The target is the bacterial ribosomal silencing factor RsfS: MSEDFDHRVTLFLRAVTAKKAQDVVALDVRGLTSIADCFILCHGTSSRQVSAIADHVERELRKRRIRPLSVEGASEGQWVLLDYGDVVVHVFFESTRRLYDLEGLWSDAPRLPLPAARRTRAPSRRRSAAPVEPLDGQ

The starting nanobody, numbered sequentially along the chain: QVKLEESGGGLVQAGGSLRLSCAASGRSFSDLNMGWFRQTPGKERELVAAIYASGGSTHYADSVKGRFTISRDNAKSTVYLQMNSLKPEDTAVYYCAALDTYSFRLYWGPGTQVTVSS

Predicted structure:
Amino acid sequence: MSEDFDHRVTLFLRAVTAKKAQDVVALDVRGLTSIADCFILCHGTSSRQVSAIADHVERELRKRRIRPLSVEGASEGQWVLLDYGDVVVHVFFESTRRLYDLEGLWSDAPRLPLPAARRTRAPSRRRSAAPVEPLDGQ
Amino acid sequence: QVKLEESGGGLVQAGGSLRLSCAASGRSFSDLNMGWFRQTPGKERELVAAIYASGGSTHYADSVKGRFTISRDNAKSTVYLQMNSLKPEDTAVYYCAALDTYSFRLYWGPGTQVTVSS
């Protein structure tokens, strides 16, 4: 039953999309990696905006009593990782995101719809998945 | 976990060449997307070149295209940046970066200084 998965991801996507984050992508990685259920990627156009997006996401989720297991990179604003266990949010400075090669890396992962997205939009397809050992018993 | 170490930086005259190397240790170098970034004081770190694990395709910033070449040697777990026709505006700290395509984690080297004198 993926009903709880969809609801939980929606909470994260609302938090991310509320703060002018650009090119928001949510990837369903269940069955492709063991480290998380969902990756959310986005970027800001400056290191200050990257930090502001990450701070906003953390604050919005805290209102719902959702707290991260870890936050990495916030002081530098080049890449901020918000690790919630089942959902991992990556906030990049725009140029750092280009290293991801989203088109090549995750061609097989379904893209999840954004909260304001059209109902008819299908996820883009990309290849490759990269499982690693679980972090904390998921 | 991935550990990166750059080498080959230094002082060079305009028009000269340098070759940077970045040795990676840890798991599965062939599964890493590798890149070189550079940064000058007071400016954002910018991507210079990337070489991707899948297919070995490359990307270059417009400011270095035609002058810089990124390459990788998976057997040596090393990525290279050949920098030709260097200009004073290429002066920066150059950072090696790796994206582990399994964990989605991004790793940085400590950086190496490149100084191009006019």
């Amino acid at each position: 039953m993926s009903e709880d998965f969809d609801h939980r991801v929606t909470l994260f996507l609302r938090a991310v999309t509320a703060k002018k984050a650009q090119d928001v992508v949510a990837l369903d990685v269940r069955g492709l990696t063991s480290i998380a259920d969902c990756f959310i990627l986005c970027h800001g156009t400056s290191s200050r905006q990257v930090s502001a997006i990450a701070d906003h996401v953390e604050r919005e989720l805290r209102k719902r009593r959702i707290r991260p297991l870890s936050v990495e990179g916030a002081s530098e604003g080049q890449w901020v990782l918000l690790d919630y266990g089942d959902v991992v949010v990556h906030v990049f400075f725009e140029s750092t995101r280009r290293l991801y090669d989203l088109e090549g890396l995750w061609s097989d992962a379904p893209r999840l719809p954004l909260p304001a997205a059209r109902r008819t939009r299908a996820p883009s397809r990309r290849r490759s998945a990269a499982p690693v050992e679980p972090l904390d018993g998921q | 976990q991935v550990k990166l170490e750059e080498s080959g930086g230094g002082l060079v005259q305009a028009g000269g060449s340098l070759r940077l190397s970045c040795a990676a240790s840890g798991r599965s170098f062939s599964d890493l997307n590798m890149g070189w970034f550079r940064q000058t004081p007071g400016k954002e770190r910018e991507l210079v070149a990337a070489i991707y694990a899948s297919g070995g395709s490359t990307h270059y910033a417009d400011s270095v295209k035609g002058r810089f070449t990124i390459s990788r040697d998976n057997a040596k777990s090393t990525v290279y940046l050949q920098m030709n026709s260097l200009k004073p505006e290429d002066t920066a700290v150059y950072y090696c970066a790796a994206l582990d395509t399994y964990s989605f984690r991004l790793y940085w080297g400590p950086g190496t200084q490149v100084t191009v004198s006019s």

All structures and binding effects here are predictions from computer models, and none has been measured.

Round 1 combines Tyr52Ser in CDR2 with Thr101Gly in CDR3. The binder's Tyr52 hydrogen bonds to the backbone of target Arg98 and rests against target Leu99 and Asp101, while Thr101 only grazes target Leu105. The pair is predicted to weaken affinity sharply, and the starting sequence remains the working design. The variant has no reliable placement on the target. Serine probably falls short of the tyrosine's partners, and glycine may loosen CDR3, but their effects can't be separated.

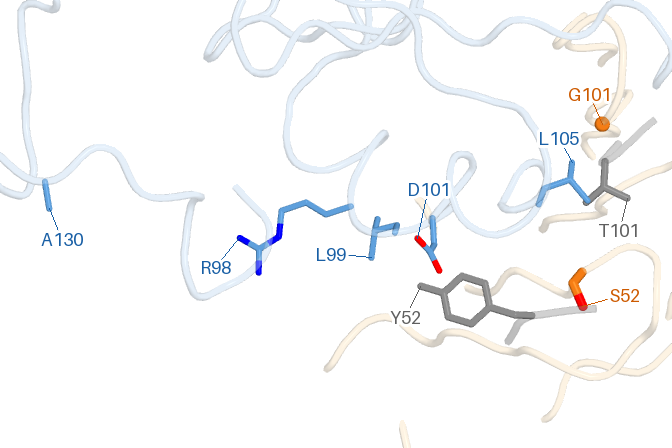
Tyr52Ser and Thr101Gly near target Arg98, Leu99, Asp101 and Leu105, with old side chains gray, new ones orange and target residues blue. Each close-up shows one of several predicted models, with close polar atoms joined by dashes; the description keeps to bonds found in a majority of the models.

Round 2 tries Tyr52Phe with Ala97Ile, whose alanine sits in CDR3 and brushes target Leu99. Predicted engagement of the target wanes, so both are dropped. The models don't settle on a binding mode. Phenylalanine keeps the ring but lacks the hydroxyl for the bond to target Arg98, and isoleucine may be too bulky for its spot.

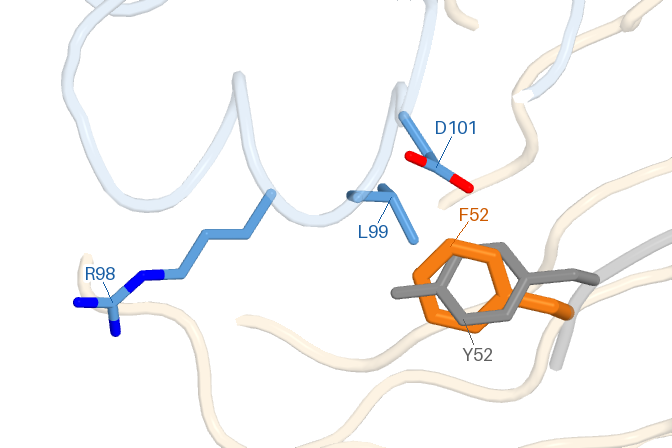
Tyr52Phe beside target Arg98, Leu99 and Asp101.

Round 3 pairs Ala97Ser with Arg105Tyr, replacing a CDR3 arginine that forms a salt bridge with target Glu72. Introducing them leaves predicted affinity about the same, and neither is kept. Ser97 brushes target Leu99 as alanine did, and Tyr105 finds no lasting partner. The salt bridge looks dispensable, perhaps because an exposed ion pair gains little over contact with water.

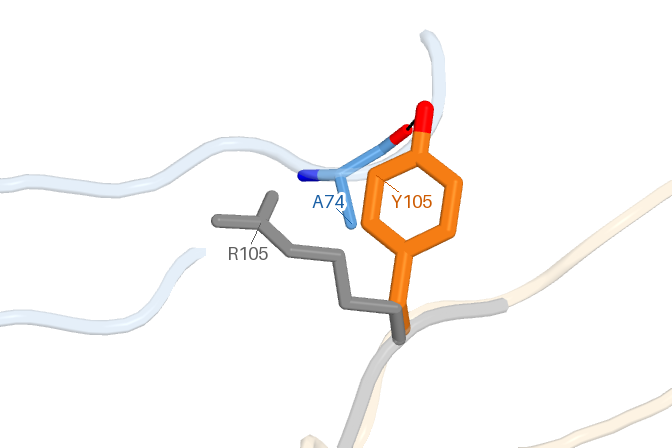
An overlay of Arg105Tyr near target Ala74.

Round 4 tests Tyr52His alone, at the position touching target Arg98, Leu99 and Asp101. With it, the binder is predicted to bind less tightly, so tyrosine stays. No dependable complex emerges, but this time the loss belongs to position 52. Histidine is aromatic and can donate a hydrogen bond, yet it is shorter and probably can't span the same partners.

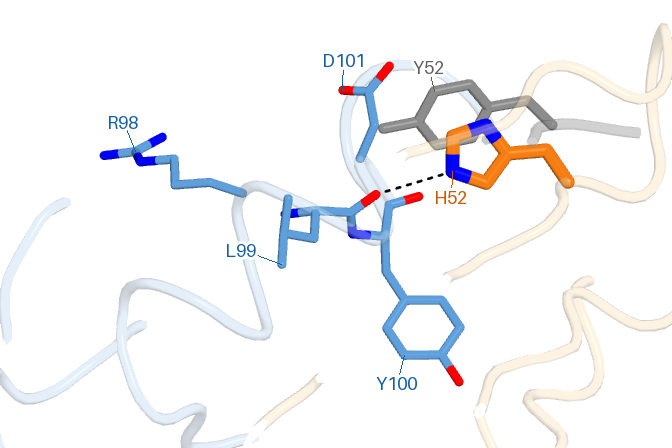
Tyr52His with target Arg98, Leu99, Tyr100 and Asp101.

Round 5 brings Ala50Val in CDR2 and Leu106Glu in CDR3. Ala50 lightly touches target Leu99, and Leu106 leans on target Trp79. Following these substitutions, predicted binding is reduced, and they are set aside. The variant's position is uncertain. Glutamate would put a charge against a largely nonpolar ring, and valine could crowd the target leucine.

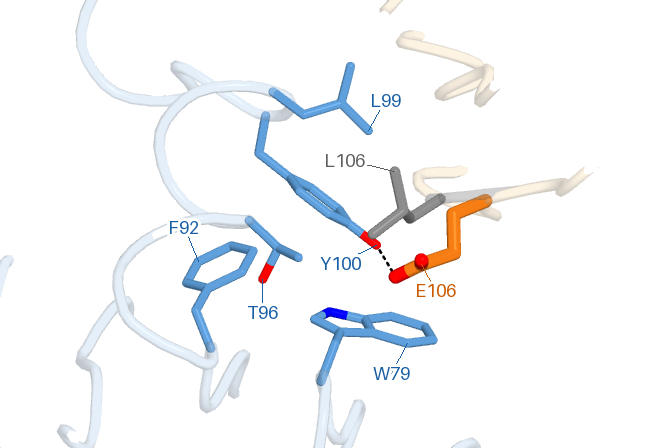
Leu106Glu among target Trp79, Phe92, Thr96, Leu99 and Tyr100.

Round 6 makes Phe104Trp and Arg105Ser. Phe104, in CDR3, nestles among target Phe39, His90, Tyr100, Leu105 and Trp106, and its backbone hydrogen bonds to Tyr100. Arg105 pairs with target Glu72. The substitutions leave predicted affinity roughly as is and aren't carried forward. Trp104 lies against target Tyr100, Leu102 and Leu105 without the backbone bond, and Ser105 has no stable contact. A larger, mostly nonpolar ring seems acceptable, and again the salt bridge is hardly missed.

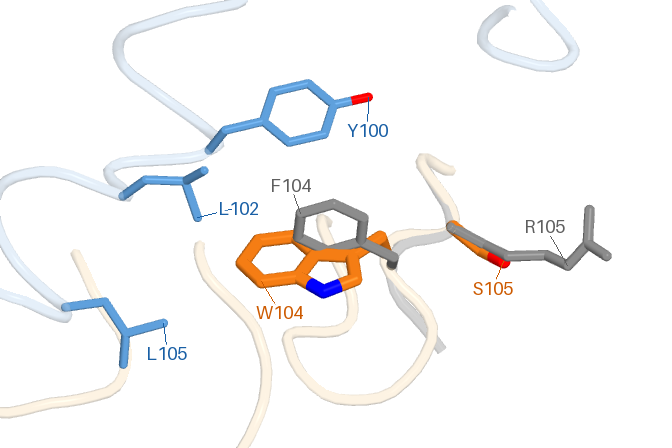
An overlay of Phe104Trp and Arg105Ser with target Tyr100, Leu102 and Leu105.

Round 7 changes two rings, with Tyr52Trp by target Arg98 and Phe104Tyr in the patch around target Phe39 and Tyr100. Modelled engagement weakens, and the working design stands. The binder can't be placed with any certainty. Tryptophan may fit the tyrosine's site poorly, or the new hydroxyl at 104 may be buried without a partner.

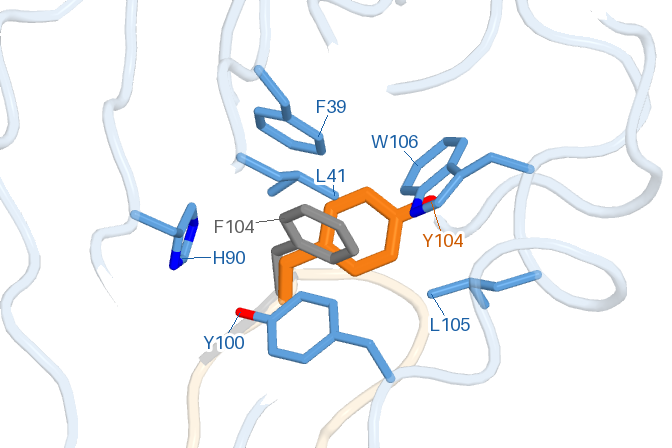
An overlay of Phe104Tyr among target Phe39, Leu41, His90, Tyr100, Leu105 and Trp106.

Round 8 tries Ser103Gly and Leu106Asn in CDR3. Ser103 has no consistent target contact, while Leu106 rests on target Trp79. Introducing these greatly decreases predicted affinity, so both are discarded. There is no trustworthy complex to inspect. Asparagine gives up nonpolar surface, and glycine may make the loop that presents binder Phe104 too flexible.

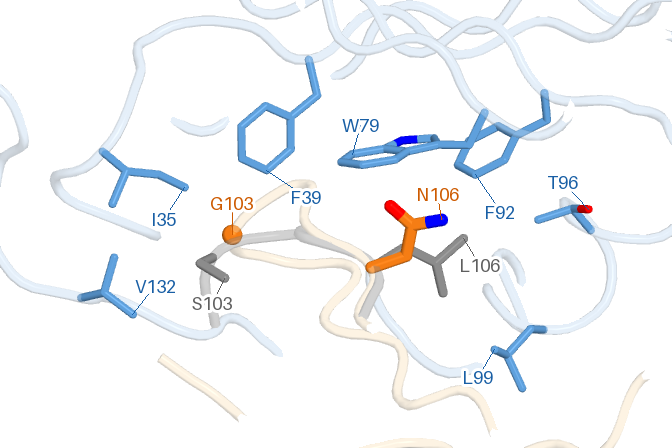
An overlay of Leu106Asn and Ser103Gly, with target residues including Ile35, Phe39, Trp79 and Phe92.

Round 9 combines Tyr102Leu and Arg105His in CDR3. Tyr102 just reaches target Ile35, and Arg105 has its salt bridge to target Glu72. With these, the binder is predicted to bind more tightly, and this becomes the working design. Neither new side chain holds a steady contact, so local interactions don't explain the gain. Binder Phe104 does pick up target Trp79, which suggests the loop settles differently, though neither substitution can be credited alone.

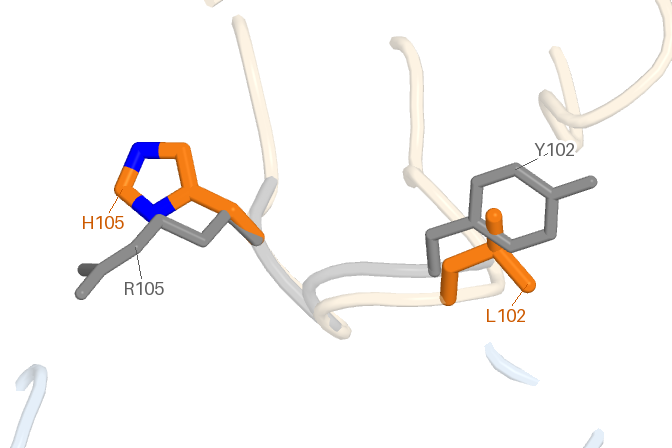
An overlay of Arg105His and Tyr102Leu, with no target residue close enough to show.

Round 10 pairs Gly35Glu in CDR1 with Phe104Tyr. Gly35 skims target Leu99, and Phe104 now sits against target Trp79 and Leu102, with its backbone bond to Tyr100. Following the pair, predicted binding is greatly reduced, and neither is retained. No convincing arrangement is found. Glutamate adds bulk and charge beside a hydrophobic residue, and the hydroxyl at 104 is again a suspect, though untested by itself.

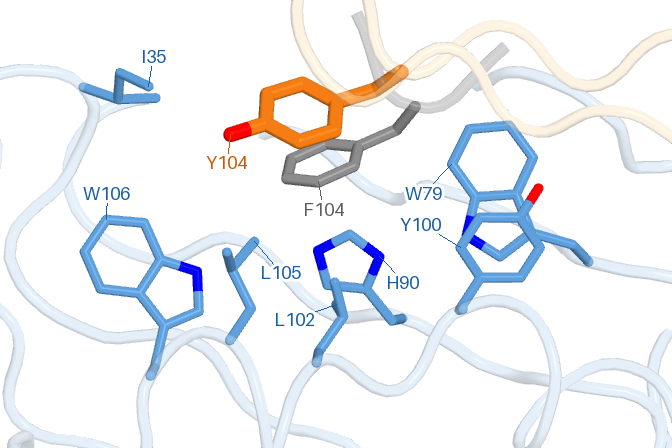
An overlay of Phe104Tyr, with target residues including Trp79, His90, Tyr100 and Leu102.

Round 11 makes only Leu99Val. The binder's Leu99, in CDR3, contacts the target's own Leu99 and Tyr100. The substitution is predicted to improve affinity and joins the working design. Valine touches the same partners, so the contacts offer no clear explanation. A shorter, beta-branched side chain might fit more snugly or steady the loop while keeping the site nonpolar.

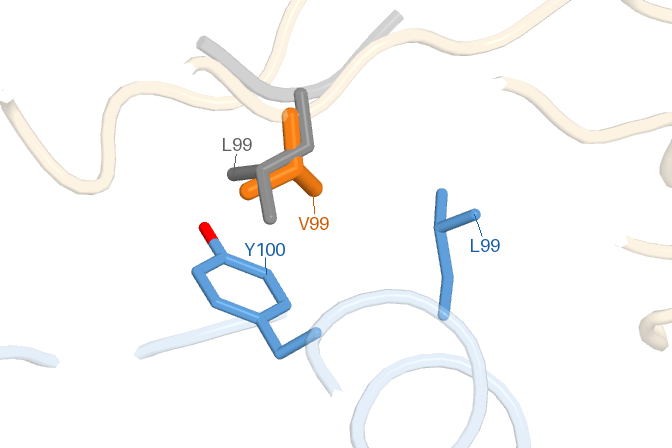
Binder Leu99Val against target Leu99 and Tyr100.

Round 12 tries Tyr52Lys and Leu102Phe. Tyr52 still spans target Arg98, Leu99 and Asp101, and binder Leu102 makes glancing contact with target Ile35. Predicted engagement declines, so the pair is dropped. Lys52 forms a salt bridge with Asp101 but loses the Arg98 backbone bond and the Leu99 contact, while Phe102 remains peripheral. The new charge pair probably doesn't repay what the tyrosine supplied.

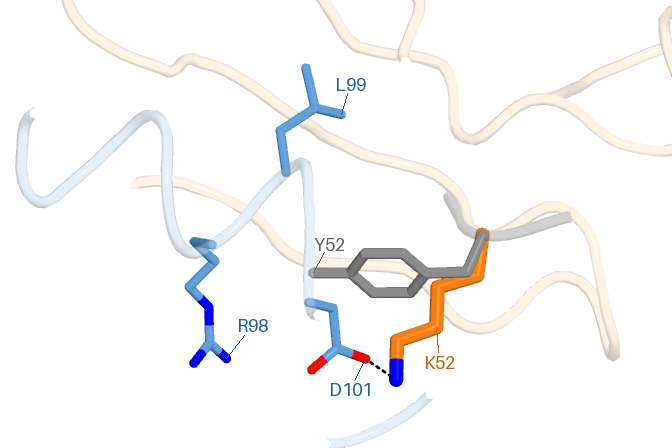
Tyr52Lys beside target Arg98, Leu99 and Asp101.

Round 13 combines Asn33Leu with Tyr52Gln. Asn33, in CDR1, hydrogen bonds to the backbone of target Leu99 and Tyr100, next to where Tyr52 bonds to Arg98. Introducing both cuts predicted affinity severely, and the working design is unchanged. The models give no credible binding mode. Leucine's side chain can't hydrogen bond and glutamine lacks the ring, so the grip on this stretch of backbone is probably undermined.

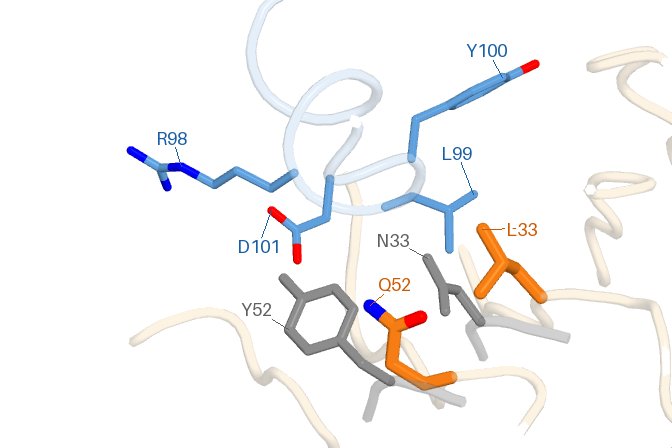
Tyr52Gln and Asn33Leu along target Arg98, Leu99, Tyr100 and Asp101.

Round 14 makes His59Asp and Leu102Arg. His59, in CDR2, lies against target Arg98, and binder Leu102 grazes target Ile35. With these, the binder appears in the models to bind more tightly, and both enter the working design. Asp59 forms a salt bridge with Arg98, and the backbone of neighboring framework Tyr60 gains a hydrogen bond to the same arginine. Arg102 still only grazes Ile35. Charge complementarity at 59 is the likelier cause, although it isn't tested separately.

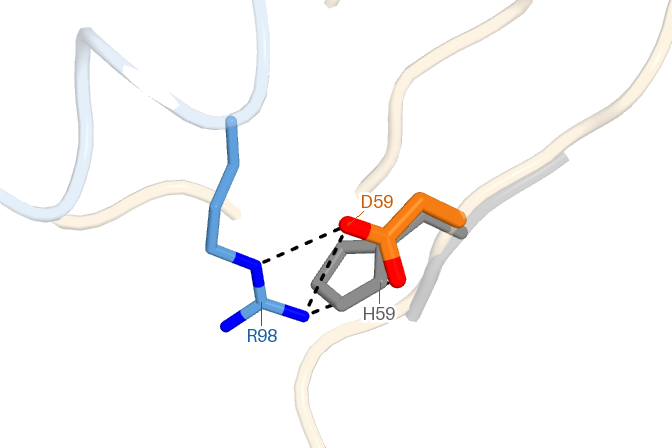
His59Asp next to target Arg98.

Round 15 tries Gly35Leu and Arg102Tyr, whose old residues lightly touch target Leu99 and Ile35, respectively. Following them, predicted binding is much reduced, and both are rejected. The complex is too uncertain to read. Since tyrosine occupied 102 in the starting binder, suspicion falls on position 35. Variants with either a charged or a nonpolar side chain there have lost badly, which suggests a lack of room.

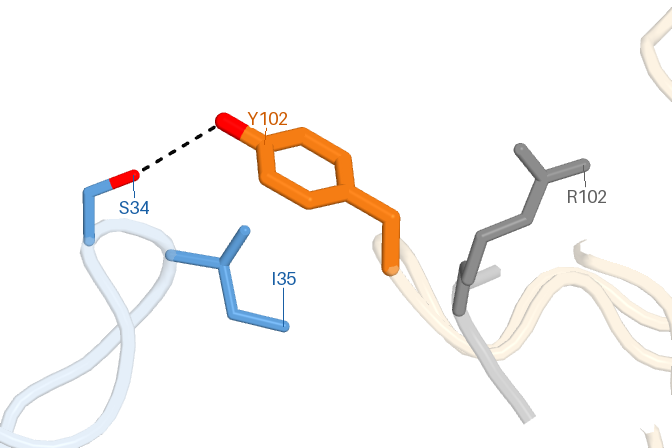
Arg102Tyr near target Ser34 and Ile35.

Round 16 pairs Phe104His with Leu106Asp. Phe104 contacts target Phe39, Trp79, His90 and Leu102 and keeps its backbone bond to Tyr100, against which binder Leu106 now rests. The pair is predicted to weaken affinity greatly and isn't kept. His104 touches target Trp79, Leu81 and His90 but loses Phe39, Leu102 and the backbone bond. Asp106 hydrogen bonds to target Tyr100 and binder Thr101 meets target Leu102, while framework Leu47 loses its backbone bond to target Ser95. The new interactions apparently can't make up for putting polar groups into a hydrophobic patch.

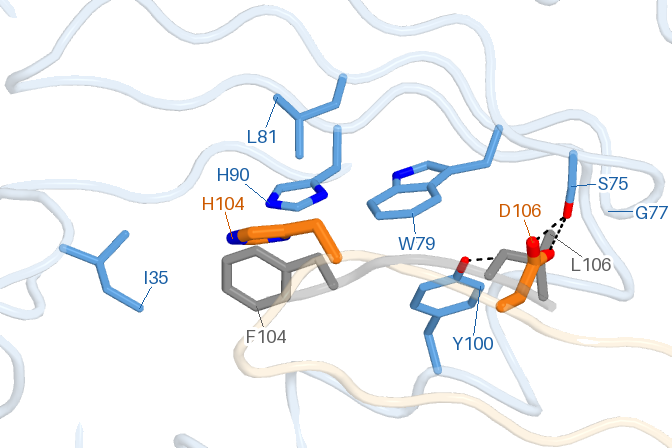
Phe104His and Leu106Asp, with target residues including Trp79, Leu81, His90 and Tyr100.

The best design overall comes from round 14 and differs from the start by His59Asp, Leu99Val, Tyr102Arg and Arg105His. It has a confidently modelled interface and is predicted to bind far better than the starting nanobody.

Its sequence is: QVKLEESGGGLVQAGGSLRLSCAASGRSFSDLNMGWFRQTPGKERELVAAIYASGGSTDYADSVKGRFTISRDNAKSTVYLQMNSLKPEDTAVYYCAAVDTRSFHLYWGPGTQVTVSS

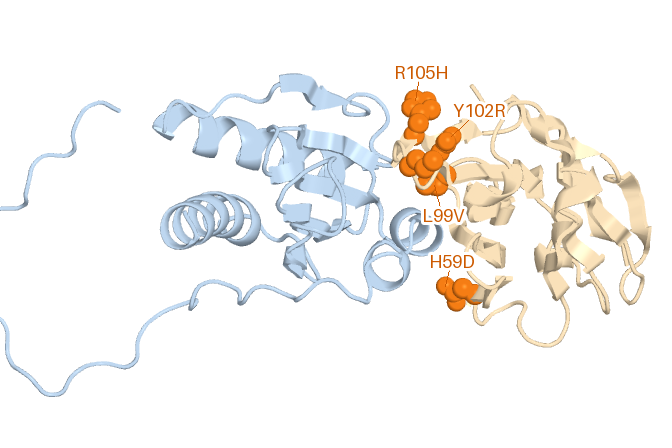
The whole final complex, with the target pale blue, the binder pale orange and side chains that differ from the start as orange spheres.

For this target, the predictions favor a binder that holds the stretch from Ser95 to Asp101. On the binder, that means Asn33 and Tyr52 to hydrogen bond with the target backbone, a compact nonpolar valine at 99 against target Leu99 and Tyr100, and probably aspartate at 59 to meet target Arg98. Framework Phe37 and Leu47 cover the same stretch, and Glu44 bonds to target Ser47, though none of these is varied.

The hydrophobic patch around target Phe39, Trp79, Tyr100 and Leu102 appears to want a large, mostly nonpolar ring at binder position 104, with leucine alongside at 106. Binder positions 102 and 105 are more forgiving, and the salt bridge to target Glu72 seems unnecessary.

The predictions argue against replacing Tyr52, enlarging Gly35 or Ala50, making 104 or 106 polar, and adding glycine to CDR3. Only the first of these is backed by a lone substitution, so the others are more tentative.